Sequence changes in a minibinder against a quercetin dioxygenase-like cupin

The target is a quercetin dioxygenase-like cupin family protein from Alphaproteobacteria.

Target sequence: MTERRRVDPIAAAAGLAEMEFRELASFNEGGVGVFWSEAGGPSPWEMHPACEEMLQVLEGEIEVEILPEDGGPGEKTVVSEGEFIVIPRRCWHRQRLLKRTKELYLTPGSSEHSMEEDPRG

Starting binder sequence: MSSPELLIQLKRWARRFAMKYRISTEEEIQKLIDVLAKEAEKYQDEDGKVNPIVVDENGNESLQRLSIDEIKEHLREEILRSIEERRRQ

Computed backbone of the complex, before any changes:
Amino acid sequence: MTERRRVDPIAAAAGLAEMEFRELASFNEGGVGVFWSEAGGPSPWEMHPACEEMLQVLEGEIEVEILPEDGGPGEKTVVSEGEFIVIPRRCWHRQRLLKRTKELYLTPGSSEHSMEEDPRG
Amino acid sequence: MSSPELLIQLKRWARRFAMKYRISTEEEIQKLIDVLAKEAEKYQDEDGKVNPIVVDENGNESLQRLSIDEIKEHLREEILRSIEERRRQ
């Protein structure tokens, strides 16, 4: 149960073990949360048909690959400590943690996933 | 990822998605299992088995020989555990 509207995500992440996740708030049909992990990836592909997603790097660094909806080459973007990226709806994407990373995420209420090399088909 | 690390990694992805994306319905659970299990199929031998490390409740590791259906059972357990953890927050 979320009891507050103001949250310090750094403090909320304190004491989490690797791959422990803490939901900080509900937001629209999804939520705001935080986790951390060692370097690794890439993750499986993800896509959110109805909503954007935001990822903020609280500590560390990630690489996000976004595939354009209409085909064409993917775009890889490095998101450094303190920065965030907004991922468009309907775009397949995946991330790689370039080093130990704490990440705050604002995710939609639905998602699709794929293990395919090119999930667009 | 190597065959021994397969199940550990799949469970990490299952946990990530169940926690981040609020997976809760049986349809959502089964869909995630099926997507992740496709990766396990790449490691099958000619008998349809994979040989991943399995970590038990006490943290003990053992190399096991599992079917894809058994992999799916492990993923379901992890997803359900993640859902329960999320609900207790």

All structures and binding outcomes described here are computed predictions, with no affinity measurements behind them.

1. The first mutant changes binder Arg16 to Met in helix 1 and Val35 to Ala in helix 2. Arg16 lies against target Phe21 and Gln95 and forms a salt bridge with Glu46, while Val35 touches target His113 and Ser114. In the prediction, the pair seems to help binding. Met16 keeps the contact with target Phe21, and Ala35 the one with His113. Binder Phe17, Lys20 and Tyr21 lose contact with target Glu46, Glu53 and His113, respectively. Methionine may suit the aromatic ring beside it, but the contacts do not explain the gain, and neither change can be credited alone. This mutant becomes the parent sequence.

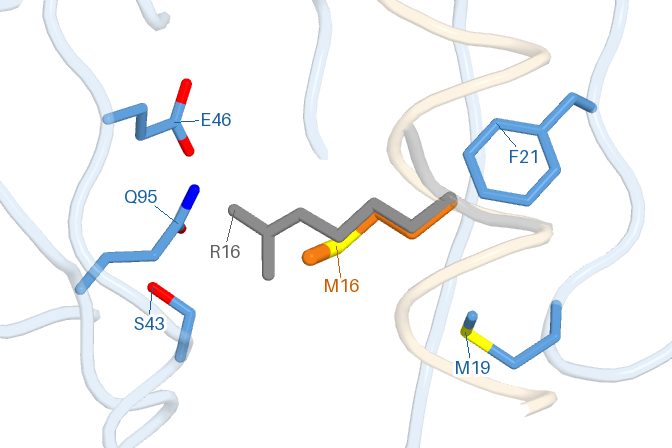
Binder Arg16 to Met, with the old side chain in gray, the new one in orange, and target Met19, Phe21, Ser43, Glu46 and Gln95 in blue. The close-ups each come from a single predicted structure, whose polar contacts are dashed; the text goes by what most predictions agree on, which may be fewer bonds.

2. Binder Lys42, in helix 2, only grazes target Met115 and is changed to Val. The change is predicted to leave binding to the target about as it is. Val42 makes no lasting contact, and binder Arg22 gains a hydrogen bond to target Ser26. The lysine probably contributes little at this edge of the interface. The parent sequence is kept.

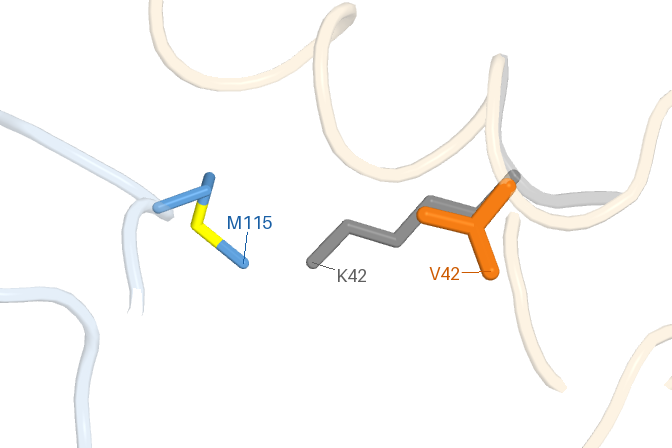
Binder Lys42 to Val, beside target Met115.

3. Binder Arg12, in helix 1, is changed to Gly. The arginine forms a salt bridge with target Glu18, rests on Met19 and donates a hydrogen bond to Ser37. In this mutant, modelled binding is far weaker than in the parent sequence. Only a faint contact with target Met19 remains at this position. Removing the side chain probably costs a polar anchor, and glycine may also loosen the helix. The change is not kept.

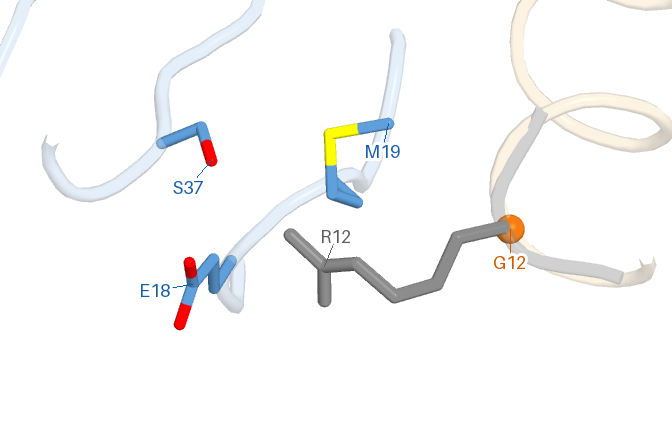
Binder Arg12 to Gly, with target Glu18, Met19 and Ser37.

4. Binder Glu85, in helix 3, sits near the like charge of target Glu20 and is changed to Val. The computed result is a probable loss in affinity. Val85 has no persistent target contact, so the apparent repulsion is gone, and the contacts do not account for the loss. One possibility is that valine, which branches at its beta carbon, supports the helix less well than glutamate does. The parent sequence stands.

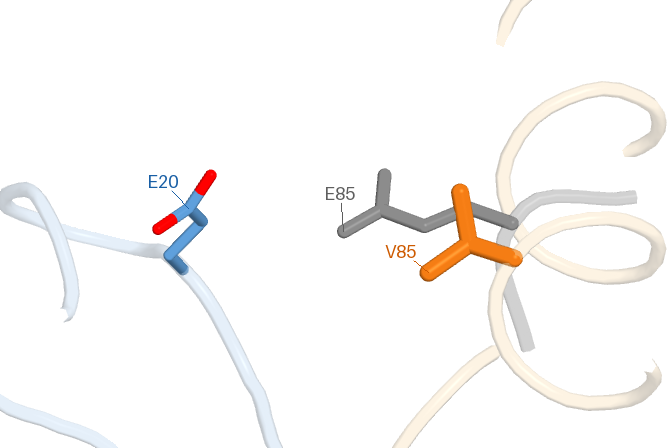
Binder Glu85 to Val, near target Glu20.

5. Binder Arg86, which lies against target Glu23 from helix 3, is changed to Gln. Predicted affinity for the target is reduced. Gln86 forms a hydrogen bond with the same glutamate, but a neutral amide may be a poorer partner for this acidic spot than a positive charge, even one that forms no steady salt bridge. Arg86 is retained.

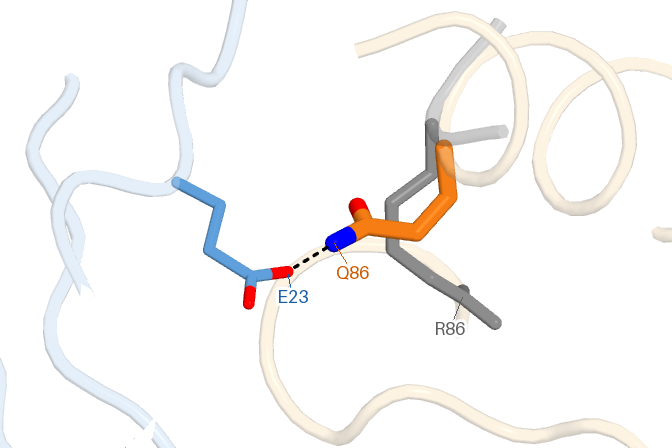
Binder Arg86 to Gln, with target Glu23.

6. This mutant changes binder Lys31 to Asn in helix 2 and Glu85 to Lys in helix 3. Lys31 forms a salt bridge with target Glu112, and Glu85 is close to target Glu20. Together the changes seem to hurt predicted binding badly. Asn31 has no stable target contact, Lys85 only brushes target Glu20, and binder Arg15 loses its hydrogen bond to the backbone of target Met19. The charge reversal thus yields no new salt bridge, and asparagine may weaken helix 2, although the two effects cannot be separated. Neither change is carried forward.

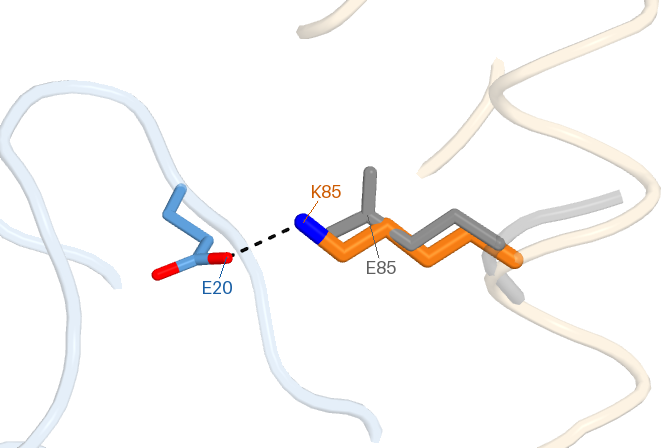
Binder Glu85 to Lys, near target Glu20.

7. Binder Arg12 is changed to Lys and Lys20 to Leu, both in helix 1. Arg12 engages target Glu18, Met19 and Ser37. Lys20 lies along target Phe21, Tyr105 and Thr107, pairs with Glu103, and has a backbone hydrogen bond to Thr107. The changes are predicted to weaken binding greatly. Lys12 keeps target Glu18 and Met19 but loses Ser37. Leu20 keeps the aromatic contacts and the backbone bond, but loses the salt bridge and the packing against target Thr107. Each position gives up a polar interaction, and either loss could matter. Both changes are dropped.

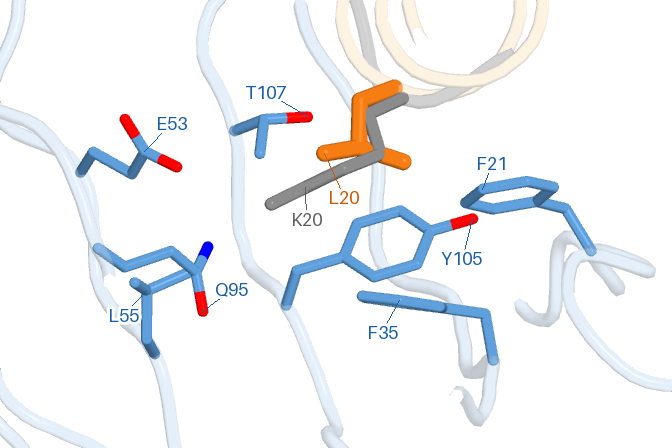
Binder Lys20 to Leu, among target Phe21, Phe35, Glu53, Leu55, Gln95, Tyr105 and Thr107.

8. Binder Met19, in helix 1, rests on target Phe21 and is changed to Ile. The mutant is expected to bind far more weakly than the parent sequence. Ile19 still touches the ring, but binder Lys20 no longer does, and binder Arg12 loses its hydrogen bond to target Ser37. A shorter, branched side chain may fit the ring less well than flexible methionine and shift the seating of the helix. The methionine stays.

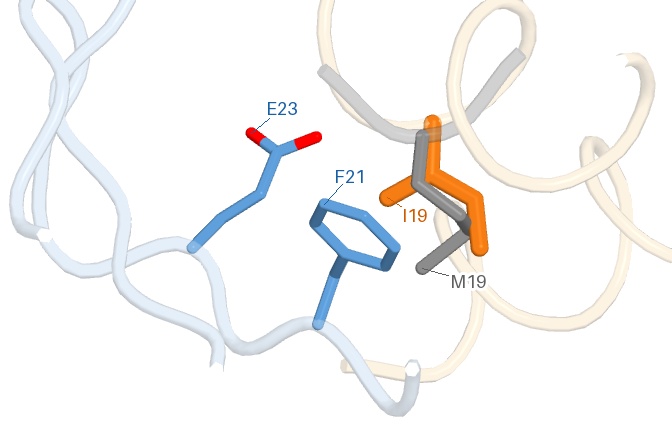
Binder Met19 to Ile, with target Phe21 and Glu23.

9. Binder Arg15, in helix 1, donates a hydrogen bond to the backbone of target Met19 and is changed to Glu. The prediction points to a large loss in affinity. Glu15 makes no lasting contact, and nearby binder Arg12 loses its bonds to target Glu18 and Ser37. A carboxylate cannot donate the original hydrogen bond and is probably repelled by a target loop that carries Glu18 and Glu20. Contacts regained by binder Phe17, Lys20 and Tyr21 do not compensate, and the change is discarded.

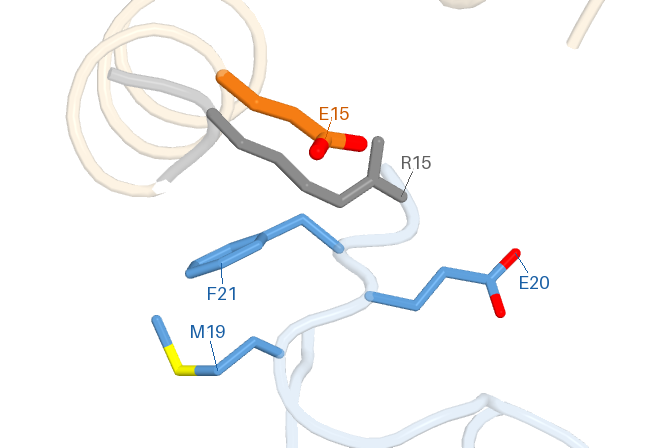
Binder Arg15 to Glu, with target Met19, Glu20 and Phe21.

10. Binder Leu36, in helix 2, lightly touches target Pro44 and Met115 and is changed to Val. Computed affinity is sharply reduced. Val36 keeps only a marginal contact with target Met115, a difference that seems too small to explain the result. Leucine may be needed for packing within the binder, or valine may be less compatible with the helix. The parent sequence is unchanged.

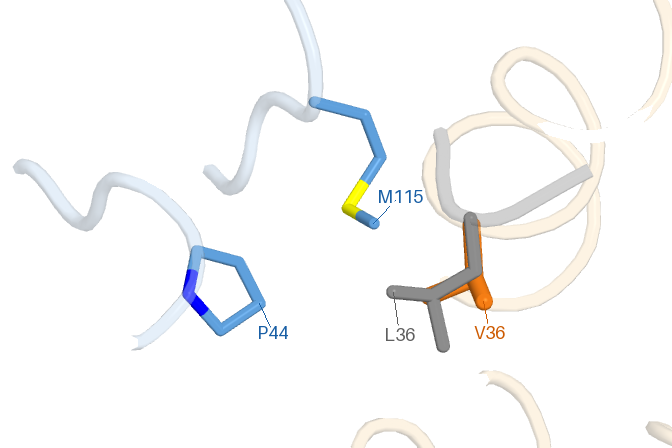
Binder Leu36 to Val, with target Pro44 and Met115.

11. Binder Arg22, in the loop after helix 1, is changed to Lys. The arginine forms a salt bridge with target Glu23 and lies against Gly30. The change seems to hurt modelled binding. Lys22 preserves both interactions and adds a hydrogen bond to the backbone of target Gly30, so the contacts give no clear cause. The broad guanidinium group may simply fit this site better than an amine. Arg22 remains in the binder.

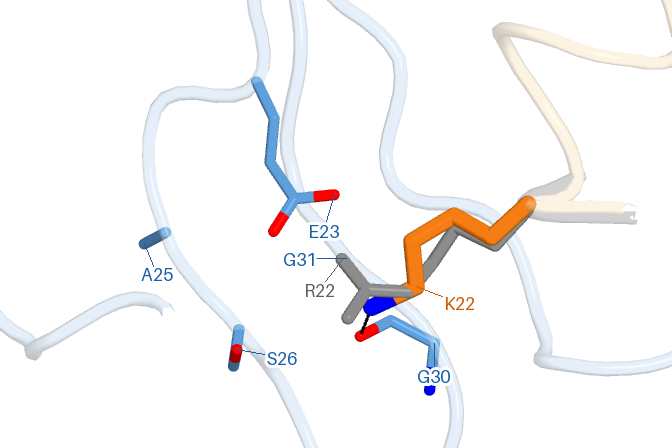
Binder Arg22 to Lys, with target Glu23, Ala25, Ser26, Gly30 and Gly31.

12. This mutant changes binder Met16 to Glu and Gln44 to Ala. Met16 contacts target Phe21, whereas Gln44 lies in a loop with no regular target contact. The pair weakens predicted binding. Glu16 still touches the ring but brings a negative charge close to target Glu46, and Ala44 stays out of contact. Repulsion is the likelier cause, although an effect of the loop change cannot be excluded. A new hydrogen bond from binder Lys42 to the backbone of target Met115 does not offset the loss, and neither change is kept.

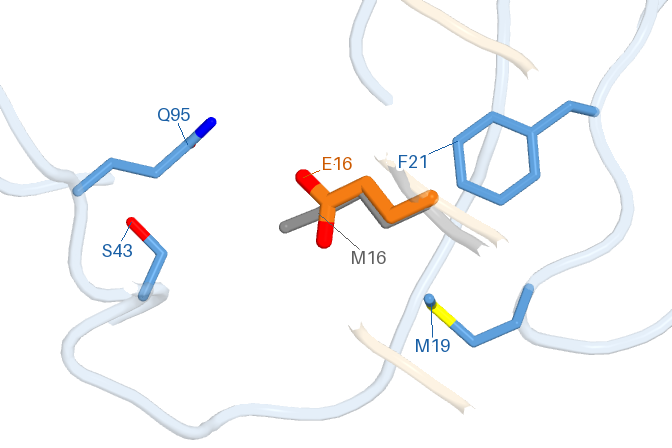
Binder Met16 to Glu, with target Met19, Phe21, Ser43 and Gln95.

13. Binder Glu28 is changed to Leu and Lys38 to Ile, both in helix 2. The original residues make glancing contact with target Gly109 and Glu116, respectively. Predicted binding is far weaker than in the parent sequence. The mutant cannot be placed reliably on the target, so its contacts are unknown. Replacing two charged, probably exposed residues with hydrophobic ones may disturb the fold or its docking, but neither can be singled out. The parent sequence is retained.

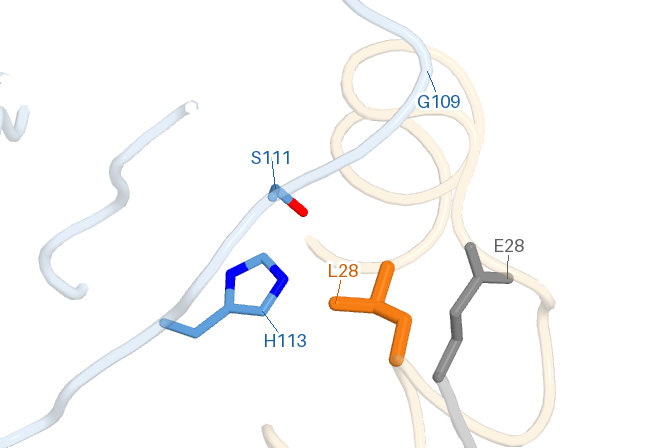
Binder Glu28 to Leu, with the mutant overlaid on the pose of the parent sequence, near target Gly109, Ser111 and His113.

14. Binder Lys31, the salt-bridge partner of target Glu112, is changed to Glu. The prediction suggests no real difference in affinity. Glu31 lies against target Glu112 and forms hydrogen bonds with both the backbone and the side chain of His113. These bonds may make up for the lost ion pair, which implies that a positive charge is not essential here. The change is not adopted.

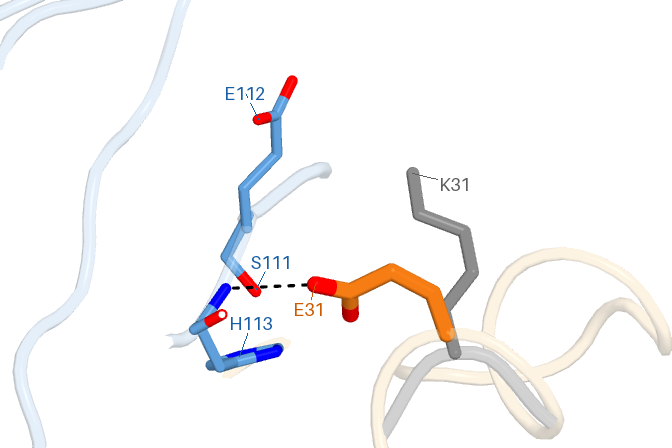
Binder Lys31 to Glu, with target Ser111, Glu112 and His113.

15. Binder Lys31, still paired with target Glu112 in the parent sequence, is changed to Trp. Expected affinity is greatly reduced. Trp31 packs against target Glu112 and His113 without a salt bridge or hydrogen bond, while binder Lys38 gains a salt bridge with target Glu116. Since lysine and glutamate each make a polar interaction here, the site seems to favor such bonds over aromatic bulk. Lys31 is kept.

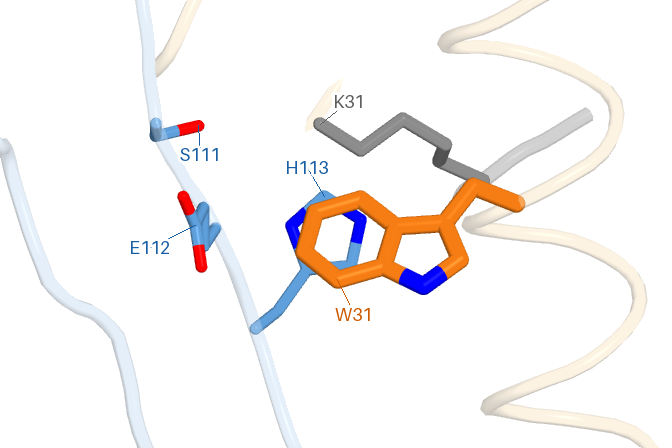
Binder Lys31 to Trp, with target Ser111, Glu112 and His113.

16. Binder Lys20, which pairs with target Glu103 and touches Phe21, Tyr105 and Thr107, is changed to Tyr. In the model, this seems to hurt binding severely. Tyr20 keeps the packing and the backbone bond, reaches target Phe35, and forms hydrogen bonds with Glu53 and Glu103. However, binder Tyr21 loses target Glu53, and binder Ala35 loses target His113. The acidic pocket probably prefers a positive charge, which Leu20 also lacks, and the ring may displace its neighbors. The change is rejected.

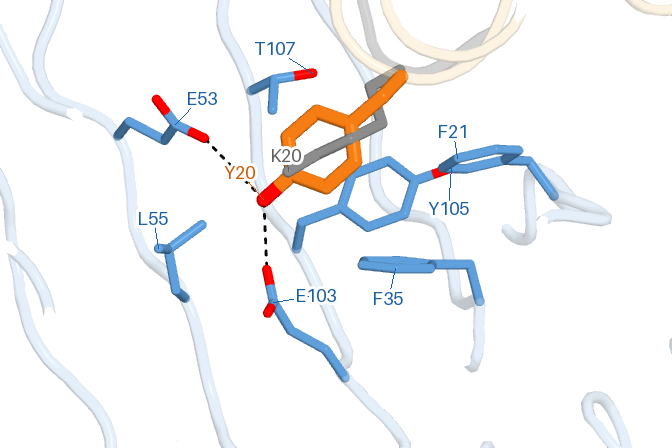
Binder Lys20 to Tyr, among target Phe21, Phe35, Glu53, Leu55, Glu103, Tyr105 and Thr107.

17. Binder Tyr21, at the end of helix 1, is changed to Asn. The tyrosine forms hydrogen bonds with target Glu46 and Glu53 and also contacts His48, Thr107, Pro108 and Ser111. The change is predicted to strengthen binding. Asn21 forms hydrogen bonds with target Glu46 and His113 and touches Ser111. Binder Lys20 gives up target Phe21 and Glu103 for salt bridges with Glu46 and Glu53, and binder Phe17 regains target Glu46. The smaller residue may leave the lysine room to settle between the two carboxylates. This mutant becomes the parent sequence.

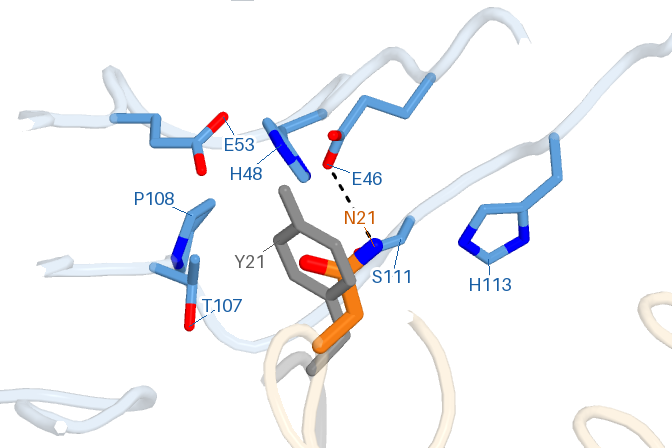
Binder Tyr21 to Asn, among target Glu46, His48, Glu53, Thr107, Pro108, Ser111 and His113.

18. Binder Arg15, hydrogen-bonded to the backbone of target Met19, is changed to Lys. Modelled binding is about as strong as in the parent sequence. Lys15 keeps that bond and also touches target Phe21. Taken with the glutamate mutant, this suggests that the position needs a long, positive hydrogen-bond donor and that either basic residue serves. Arg15 stays.

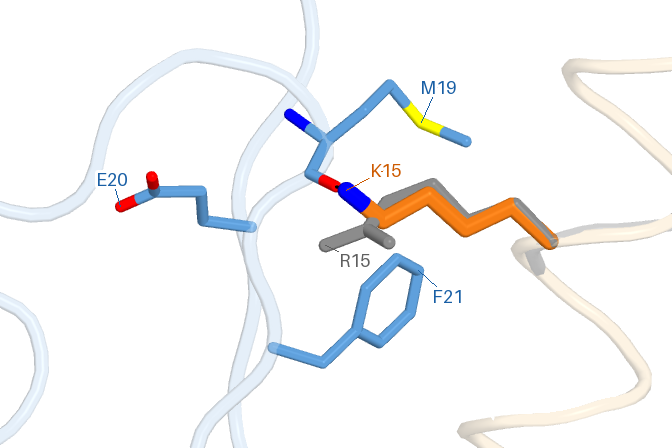
Binder Arg15 to Lys, with target Met19, Glu20 and Phe21.

19. Binder Glu85, close to target Glu20, is changed to Met. Predicted affinity is essentially unchanged. Met85 has no sustained target contact, so removing the like charge again brings no benefit. Methionine favors helices, which may explain why it is tolerated where valine is not, although the two mutants have different parent sequences. The change is not carried forward.

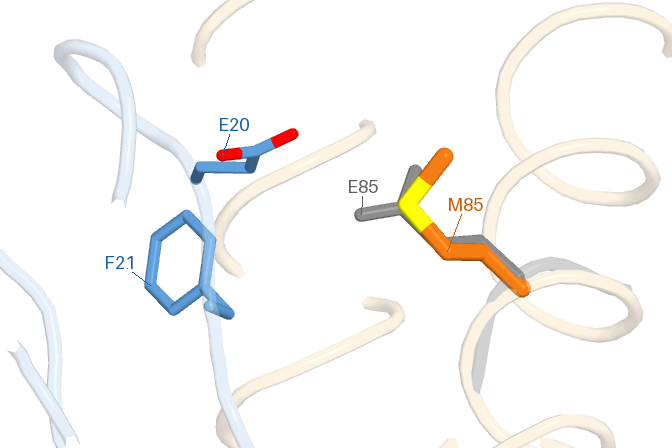
Binder Glu85 to Met, with target Glu20 and Phe21.

The best design overall is mutant 17, which carries Arg16 to Met, Tyr21 to Asn and Val35 to Ala. It is predicted to bind far better than the starting design, and its interface is modelled with confidence.

Final binder sequence: MSSPELLIQLKRWARMFAMKNRISTEEEIQKLIDALAKEAEKYQDEDGKVNPIVVDENGNESLQRLSIDEIKEHLREEILRSIEERRRQ

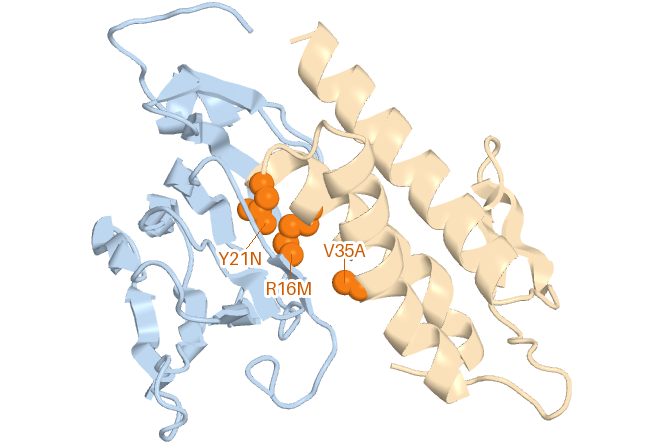
The final complex, with the target in pale blue, the binder in pale orange, and the side chains that differ from the start as orange spheres.

The predictions favor a binder that meets the target's acidic residues with basic side chains from helix 1 and the following loop. Binder Arg12 engages target Glu18 and Ser37, Arg or Lys at position 15 bonds to the backbone of target Met19, and Lys20 pairs with target Glu46 and Glu53. Next to that lysine, a small polar Asn21 is preferred to tyrosine. Near target Glu23, arginine does better than lysine at binder position 22 and better than glutamine at position 86.

The favored nonpolar contacts place binder Met16 and Met19 on target Phe21, and binder Trp13 and Phe17 on the surface formed by target Pro44, His113 and Met115. From helix 2, binder Leu32 and Ala35 cover target His113, while Leu36 and Glu39 meet target Met115. The benefit of Met16 and Ala35 is shown only as a pair. Binder position 31 accepts a long side chain of either charge that makes polar bonds to target Glu112 or His113.

The predictions disfavor glycine at binder position 12, an acidic residue at 15 and probably at 16, loss of the charge at 20, and tryptophan at 31. They also disfavor the beta-branched residues tried at helical positions 19, 36 and 85, and the paired hydrophobic changes at 28 and 38. Added contacts alone are a poor guide to predicted binding on this target, where the placement of charge and the fit of each side chain appear to matter more.